# Reading the mutations in a nanobody against CtrA

A loop tryptophan is the most distinctive residue of this site on CtrA, a cell cycle response regulator from Alphaproteobacteria. The site also includes a helix that mixes hydrophobic side chains with lysines.

Target sequence: MDVDGKPVHLTGKEYQMLELLSLRKGTTLTKEMFLNHLYGGMDEPELKIIDVFICKLRKKLSEVTGGENYIETVWGRGYVLRDPAPAEQTDGPRLALRA

Starting nanobody (VHH): QVQLVESGGGLVQPGGSLRLSCAASGSIANAWLIGWYRQAPGKQRELVAHILADGNIEYADSVKGRFTISRDNAKNTVYLQMNSLKPEDTAVYYCNEFIYDDDDDDDDDYEYYDSWGQGTQVTVSS

Predicted starting complex, target first:
């Protein structure tokens, strides 16, 4: 995965998380939707693992983007990938996924 | 596995305050998640607040603005200051520490350790 010309190493689960967020950009995804995407409804861990993966993603993205926050928590619902909010918009880099 | 012991629960009137403490038997500095859940009778256990490994703090909407989570890593203790308590806050409050092994082979296997305290009862009644 490459952000602003810099490679970012993601684990398989982290990549799948960001993949789903990117495919559904602007749509709030529940923790259950993430679990289903990652595990296909089989041998699912507890929902809190999704919070851990989000934390890892935020940390890795922040390190290469200088502190930009692309993943928003929607309390009671889940997580959503957005460009920085219009009122809080910055000139931060855009995320790019590679296959 | 870390042992967690909660204290500070009790009976308070609506609008009152309580401070919960969770003493850990080992270091909490490296937890991926450390925080508080609660479970009311007949309901599922729900997240109240937690501190993530990156230092970010997340609160449930129902407690935001009223509860404050904090930690003291030197004392291996996490706190929950609960203000403006409501009858709806009545529950057993559990301390939780979650440690996840950042295994590069996570497509097939991963390890995590999920530690829970015994819980402390909070009752908000007029």
């Amino acid at each position: 995965m490459d952000v602003d010309g810099k490679p970012v190493h993601l684990t398989g689960k982290e990549y799948q998380m960001l993949e789903l967020l990117s495919l559904r950009k602007g749509t709030t995804l529940t923790k259950e939707m993430f679990l289903n995407h990652l595990y296909g409804g089989m041998d699912e861990p507890e929902l809190k693992i999704i919070d851990v993966f989000i934390c890892k993603l935020r940390k890795k993205l922040s390190e290469v983007t200088g502190g930009e926050n692309y993943i928003e928590t929607v309390w009671g619902r889940g997580y959503v990938l957005r460009d920085p909010a219009p009122a809080e918009q910055t000139d931060g880099p855009r995320l790019a996924l590679r296959a | 596995q870390v042992q967690l012991v909660e204290s500070g629960g009790g009976l308070v009137q609506p609008g009152g305050s309580l401070r919960l403490s969770c003493a850990a038997s080992g270091s909490i500095a490296n937890a991926w998640l450390i925080g508080w859940y609660r479970q009311a009778p007949g309901k599922q256990r729900e997240l109240v607040a937690h501190i993530l490994a990156d230092g970010n703090i997340e609160y449930a909407d129902s407690v935001k603005g009223r509860f404050t989570i904090s930690r003291d890593n030197a004392k291996n203790t996490v706190y929950l200051q609960m203000n403006s308590l409501k009858p709806e806050d009545t529950a057993v409050y559990y301390c939780n520490e979650f440690i996840y092994d950042d295994d590069d082979d996570d497509d097939d296997d991963y390890e995590y350790y999920d530690s829970w305290g015994q819980g402390t009862q909070v009752t908000v009644s007029s």

All structures and binding outcomes here are computed predictions, untested by experiment. Numbering is sequential along each chain, with no antibody scheme. Each candidate mutates the binder and is compared with its parent, the best design so far.

## Candidate 1

What does Phe98→Leu/Tyr110→His/Tyr112→Ser do?

Result: Predicted affinity is about unchanged, and the starting design remains the parent. Neither version settles into a reliable pose, so no contacts can be assigned to these CDR3 positions.

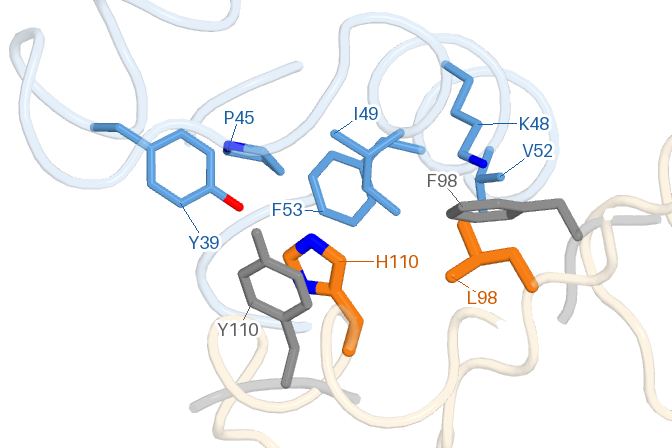
Phe98→Leu/Tyr110→His, with old side chains gray, new ones orange and target residues, including Lys48, Ile49 and Val52, blue. In every panel, a dashed line is a polar contact in that particular model; a bond that most other predictions lack is treated as absent in the text.

## Candidate 2

How does Leu52→Ser/Glu58→Met/Asp104→Asn fare?

Result: It is predicted to strengthen binding and becomes the parent. A credible pose now appears. In CDR2, Ser52 rests against target Cys55, and Met58 lies against target Thr73, Trp75, Gly78 and Tyr79. Asn104 in CDR3 makes no lasting contact. The CDR2 pair seems the likelier cause, but no mutation is isolated.

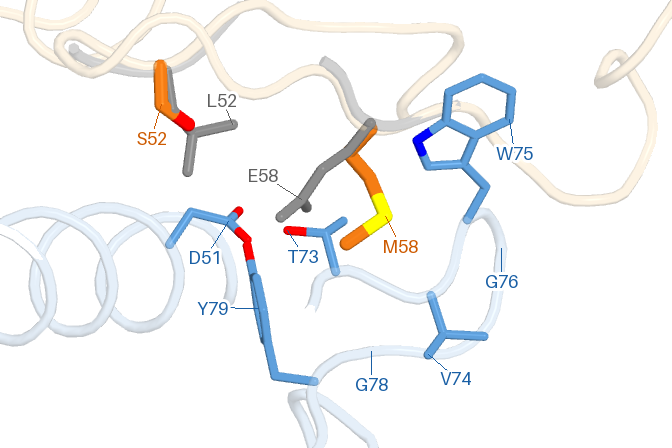
Glu58→Met/Leu52→Ser with target Thr73, Trp75 and Tyr79, the old binder overlaid on the new pose.

## Candidate 3

What follows from Asp54→Gln/Asn96→His/Asp102→Arg?

Result: Predicted affinity falls sharply, and the pose becomes uncertain. In the parent, Asp54 touches target Cys55 and forms a salt bridge with Arg58, Asn96 hydrogen-bonds to target Lys48, and Asp102 grazes target Lys56. Shifting toward positive charge probably suits this basic helix poorly.

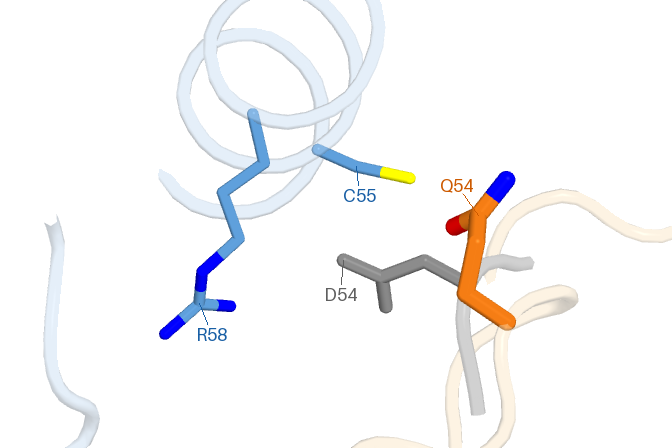
Asp54→Gln with target Cys55 and Arg58, overlaid on the parent's pose.

## Candidate 4

How does Asp54→Asn/Tyr59→Phe/Asp107→Tyr compare?

Result: The calculation strongly disfavors it and finds no dependable pose. Asn54 lacks the charge that pairs with target Arg58. Bulky tyrosine replaces Asp107, which sits against target Thr11 and Lys13 and hydrogen-bonds to the backbone of Gly12 and Lys13. Tyr59, which contacts target Trp75, loses only its hydroxyl, so the lost acids are the likelier causes.

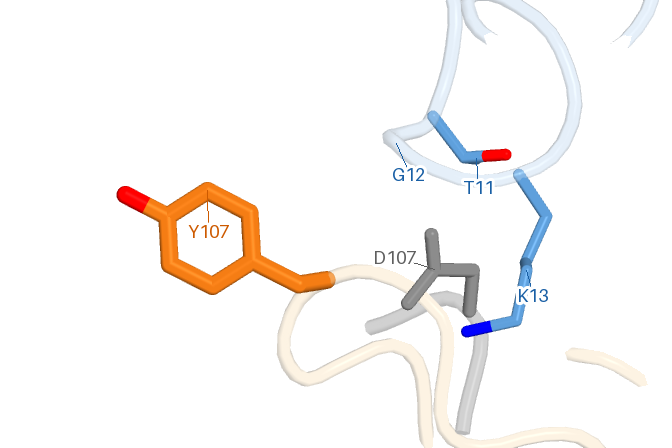
Asp107→Tyr with target Thr11, Gly12 and Lys13, overlaid on the parent's pose.

## Candidate 5

What is the effect of Trp32→Phe/Met58→Glu/Phe98→Leu?

Result: It is predicted to weaken binding greatly, leaving no clear pose. In the parent, Trp32 of CDR1 covers target Val52, Cys55 and Lys56, while Phe98 covers target Lys48, Ile49 and Val52. Smaller side chains may cover this helix less well, though the return of Glu58 could also contribute.

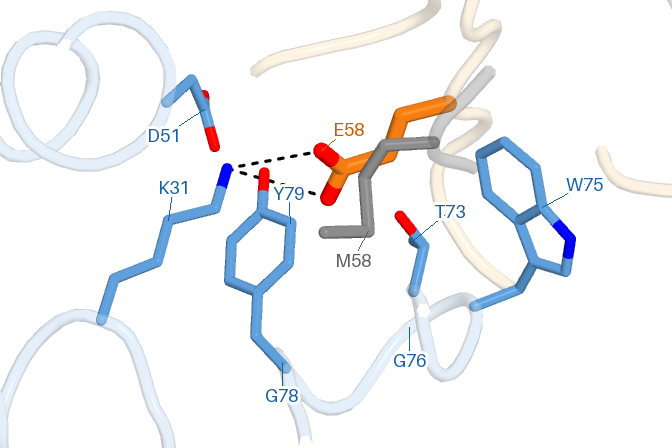
Met58→Glu with target Asp51, Thr73, Trp75 and Tyr79.

## Candidate 6

What happens with Leu33→Ile/Tyr59→Arg/Tyr100→Phe?

Result: Predicted affinity falls, and the binder cannot be placed reliably. The parent's Leu33 meets target Lys48, Asp51 and Val52, and its Tyr100 meets target Ile49, Val52 and Lys56. Tyr59 leans on target Trp75 and shares a backbone hydrogen bond with Gly76. Altered packing at either helix or loop could be responsible.

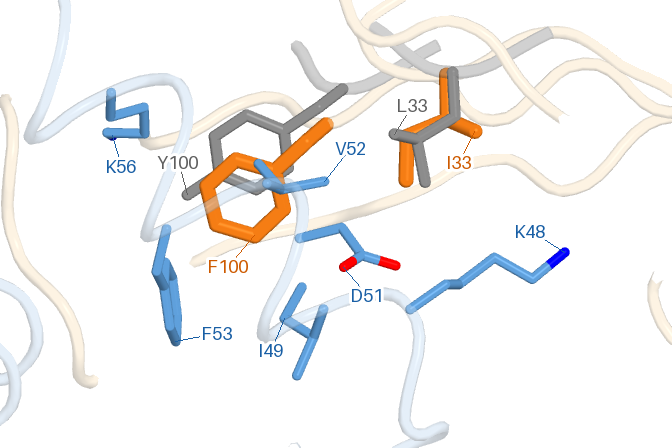
Tyr100→Phe/Leu33→Ile with target Lys48, Ile49, Val52 and Lys56.

## Candidate 7

What does Ile57→Trp do?

Result: This mutation is predicted to impair binding, and the pose is no longer trustworthy. Ile57 hydrogen-bonds through its backbone to target Trp75. Tryptophan offers the same backbone groups, so its bulk may be what disturbs the close approach.

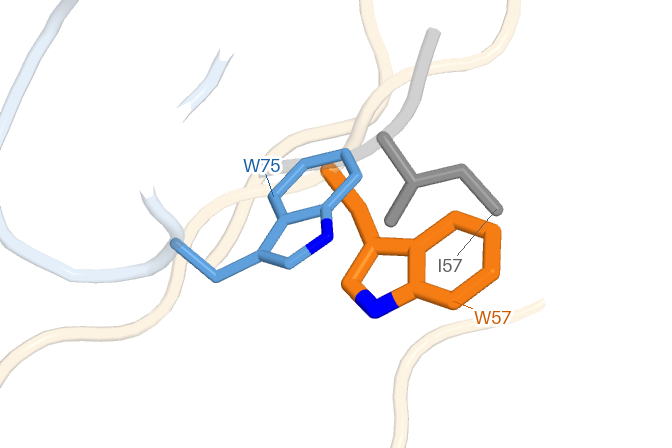
Ile57→Trp with target Trp75.

## Candidate 8

How does Trp32→Phe/Met58→Arg/Phe98→Leu fare?

Result: It is heavily disfavored by the calculation, with no settled pose. Arginine replaces the methionine lying against the target's Trp75 loop. Candidate 5 does similarly with the opposite charge there, which suggests, without proving, that shrinking the binder's Trp32 and Phe98 is costly.

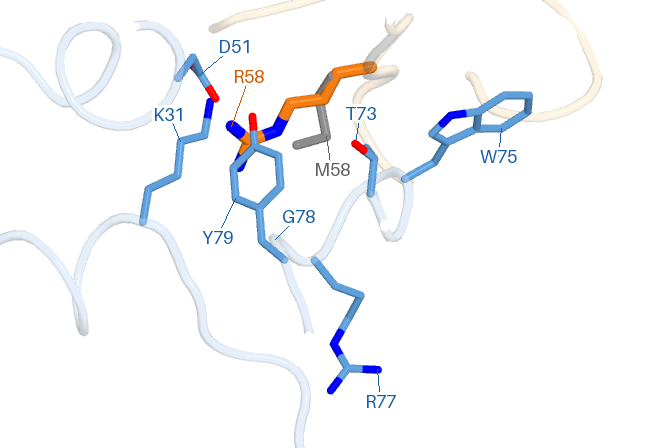
Met58→Arg with target Lys31, Trp75 and Arg77, overlaid on the parent's pose.

## Candidate 9

What follows from Asp114→Asn?

Result: Predicted affinity holds about level, and the parent stays. Asp114 forms a salt bridge with target Lys48 but lies near the like charge of target Glu46. Asn114 hydrogen-bonds to both, and binder Tyr100 gains contact with target Phe53. Lost attraction and relieved repulsion may roughly cancel.

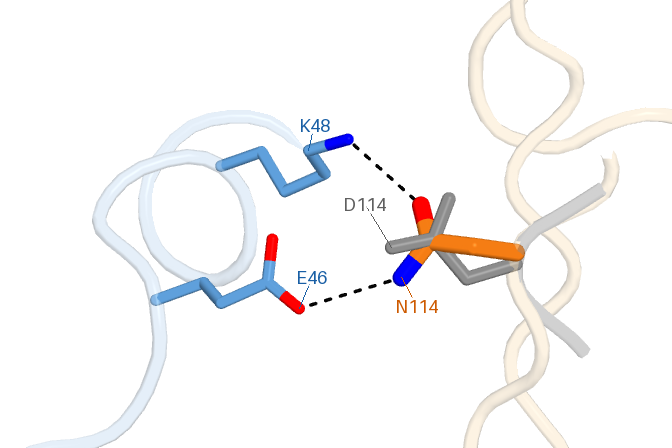
Asp114→Asn with target Glu46 and Lys48.

## Candidate 10

How does Leu33→Asp/Asp107→Asn/Asp114→Trp compare?

Result: Binding is predicted to weaken severely, and no convincing pose remains. Asp33 puts a charge where leucine meets the target's hydrophobic Val52 and acidic Asp51. The other mutations remove acids beside target Lys13 and Lys48. Any of the three could hurt.

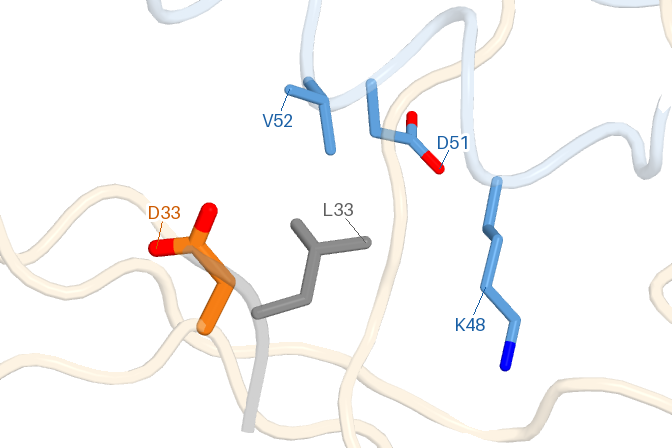
Leu33→Asp with target Lys48, Asp51 and Val52, overlaid on the parent's pose.

## Candidate 11

What is the effect of Phe98→Ile?

Result: The calculation disfavors it, and the pose becomes doubtful. Phe98 spans target Lys48, Ile49 and Val52. Since isoleucine is also hydrophobic, this single change suggests that the ring's reach or flat shape matters.

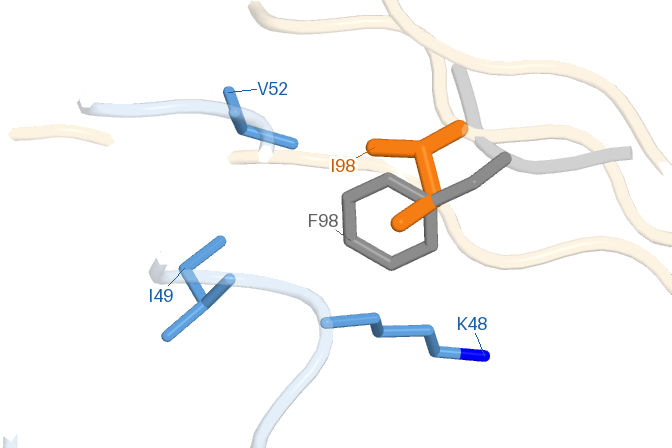
Phe98→Ile with target Lys48, Ile49 and Val52.

## Candidate 12

What happens with Asn56→Glu?

Result: Predicted binding barely moves, so the parent is kept. Both side chains rest against target Arg58, but binder Asp54 loses its salt bridge to that arginine, and Met58 trades target Trp75 for Lys31. The extra acid apparently rearranges contacts without net benefit.

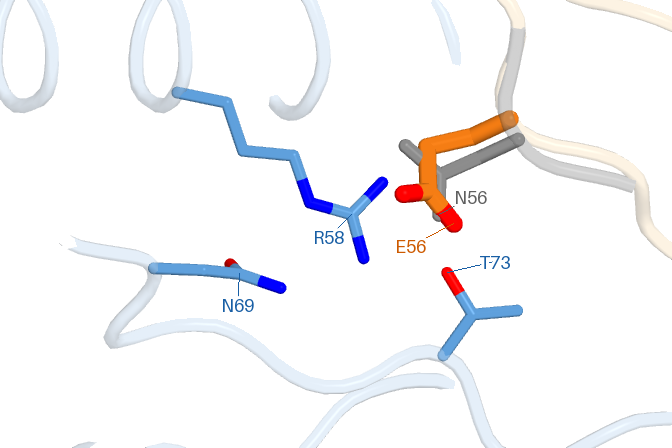
Asn56→Glu with target Arg58, Asn69 and Thr73.

## Candidate 13

What does Trp32→Arg/Phe98→Tyr/Asp107→Glu do?

Result: Predicted affinity falls steeply, with no reliable pose. Arg32 brings positive charge to a position facing target Lys56, Tyr98 adds a hydroxyl at a largely hydrophobic contact, and Glu107 lengthens a side chain bonded to the target backbone at Gly12 and Lys13. Their effects cannot be separated.

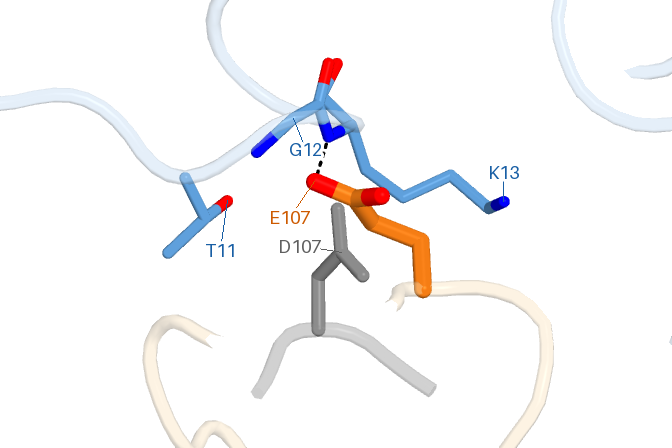
Asp107→Glu with target Thr11, Gly12 and Lys13.

## Candidate 14

How does Met58→Asp fare?

Result: It is predicted to improve binding greatly and becomes the parent. Asp58 keeps contact with target Thr73, gives up methionine's other packing, and hydrogen-bonds to the backbone of target Gly76. That bond may outweigh the nearby like charge of target Asp51. Short reach may matter too: designs with the longer Glu58 lack a clear pose, although they also differ elsewhere.

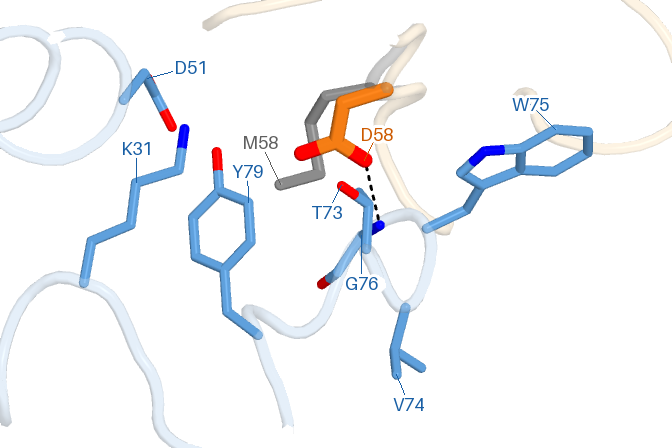
Met58→Asp with target Asp51, Thr73, Trp75 and Gly76.

## Candidate 15

What follows from Tyr100→Met?

Result: Predicted affinity rises, and the mutation is carried forward. Tyrosine touches target Ile49, Val52 and Lys56, whereas methionine keeps only Val52. Binder Trp32 now reaches target Lys59, and Asp107 comes near the like charge of target Glu14. A flexible side chain may let its neighbors settle better, but the contacts do not clearly explain the gain.

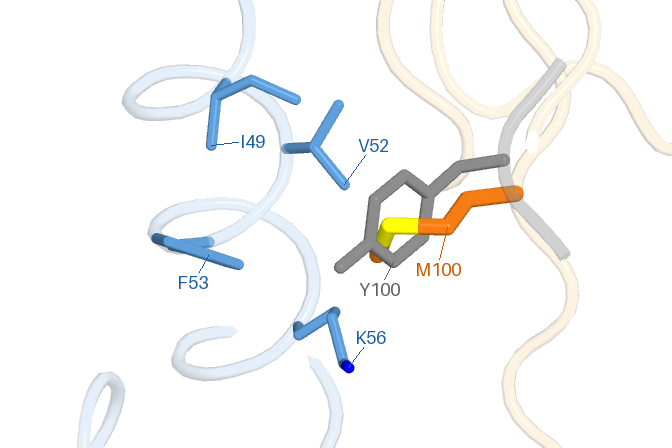
Tyr100→Met with target Ile49, Val52, Phe53 and Lys56.

## Candidate 16

How does Ala53→Lys compare?

Result: The calculation is roughly indifferent, and the parent stands. Either residue only brushes target Cys55. Binder Asp102 gains a salt bridge with target Lys56, perhaps offsetting the loss of Trp32's contact with target Lys59 and Asp105's hydrogen bond to target His9.

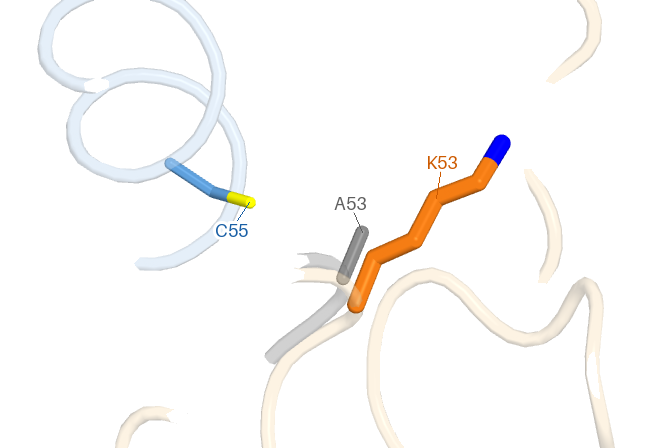
Ala53→Lys with target Cys55.

## Candidate 17

What is the effect of Asp114→Val?

Result: It is predicted to impair binding severely, and the pose becomes unreliable. Valine cannot replace the salt bridge to target Lys48. Because asparagine is tolerated in an earlier parent, the need seems to be for a polar partner, charged or not.

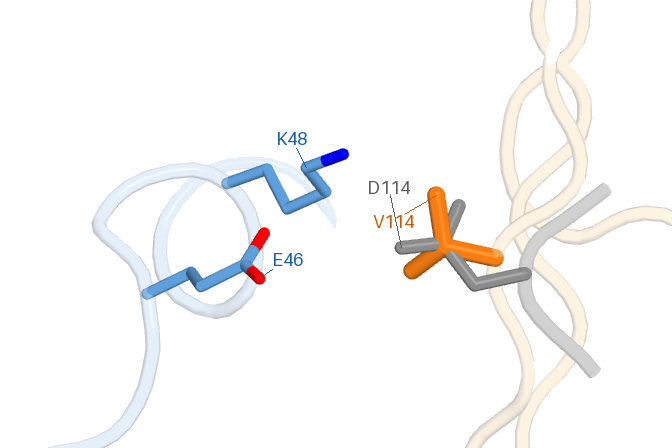
Asp114→Val with target Glu46 and Lys48.

## Candidate 18

What happens with Ala53→Asp?

Result: Binding is predicted to weaken. Where alanine skims target Cys55, Asp53 forms a salt bridge with target Lys59, and binder Trp32 loses its contact with that lysine. Candidate 16 loses the same contact without net harm, so that alone is no explanation. The new bridge may not repay the cost of stripping water from its charges.

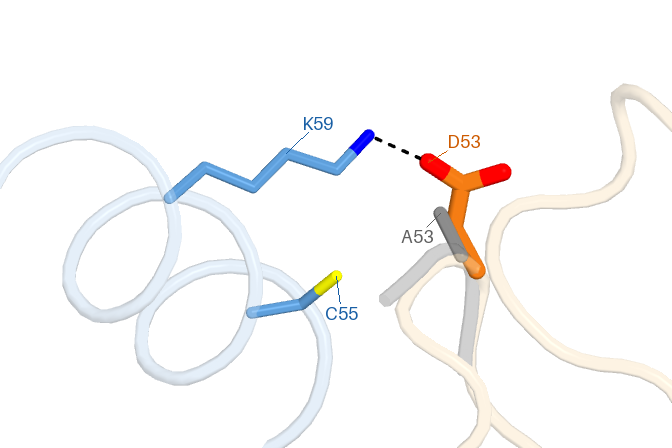
Ala53→Asp with target Cys55 and Lys59.

## Candidate 19

What does Ile57→Thr/Phe98→Leu/Asn104→Asp do?

Result: It is disfavored by the calculation. Thr57 keeps the backbone bond to target Trp75, and Asp104 scarcely reaches target Thr11. Leu98 retains target Lys48 but loses Ile49 and Val52. Binder Met100 and Tyr112 pick up target Phe53 and Ile49, respectively, while binder Trp32, Asn56 and Asp105 lose their links to target Lys59, Thr73 and His9. Reduced packing at position 98 fits candidate 11, but is not isolated here.

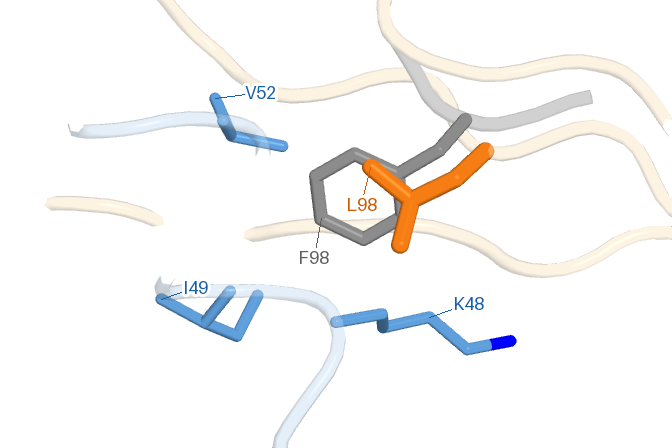
Phe98→Leu with target Lys48, Ile49 and Val52.

## The final design

Candidate 15 is the overall best, differing from the start by Leu52→Ser/Glu58→Asp/Tyr100→Met/Asp104→Asn. The calculation favors it greatly over the starting design, with moderate confidence in its interface.

Final sequence: QVQLVESGGGLVQPGGSLRLSCAASGSIANAWLIGWYRQAPGKQRELVAHISADGNIDYADSVKGRFTISRDNAKNTVYLQMNSLKPEDTAVYYCNEFIMDDDNDDDDDYEYYDSWGQGTQVTVSS

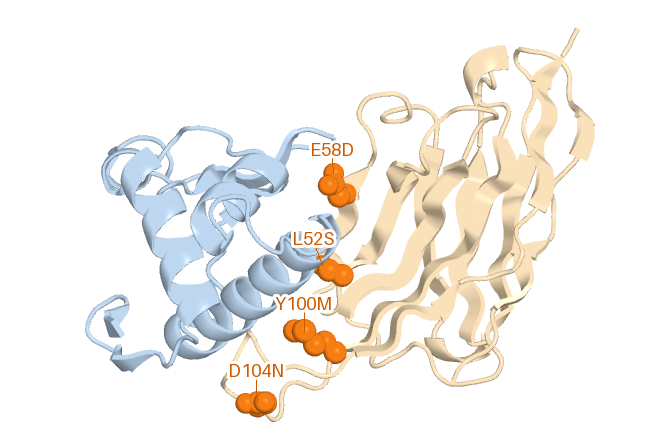
The final complex, with the target pale blue, the binder pale orange and side chains that differ from the start as orange spheres.

## What CtrA wants from a binder

The predictions favor hydrophobic cover of the target helix around Val52, supplied by binder Trp32, Leu33, Phe98 and Met100. Single mutations support phenylalanine over isoleucine at 98 and methionine over tyrosine at 100. Evidence for Trp32, Leu33 and the small Ser52 comes only from combined changes.

At the target's Trp75 loop, they favor backbone hydrogen bonds from binder positions 57 and 59, with a short aspartate between them. Around the edges, they favor a polar residue at 114 for target Lys48 and, less certainly, Asp107 beside target Thr11 and Lys13.

They disfavor tryptophan's bulk at binder position 57, a hydrophobic residue at 114 and aspartate at 53, where even a new salt bridge accompanies weaker predicted binding.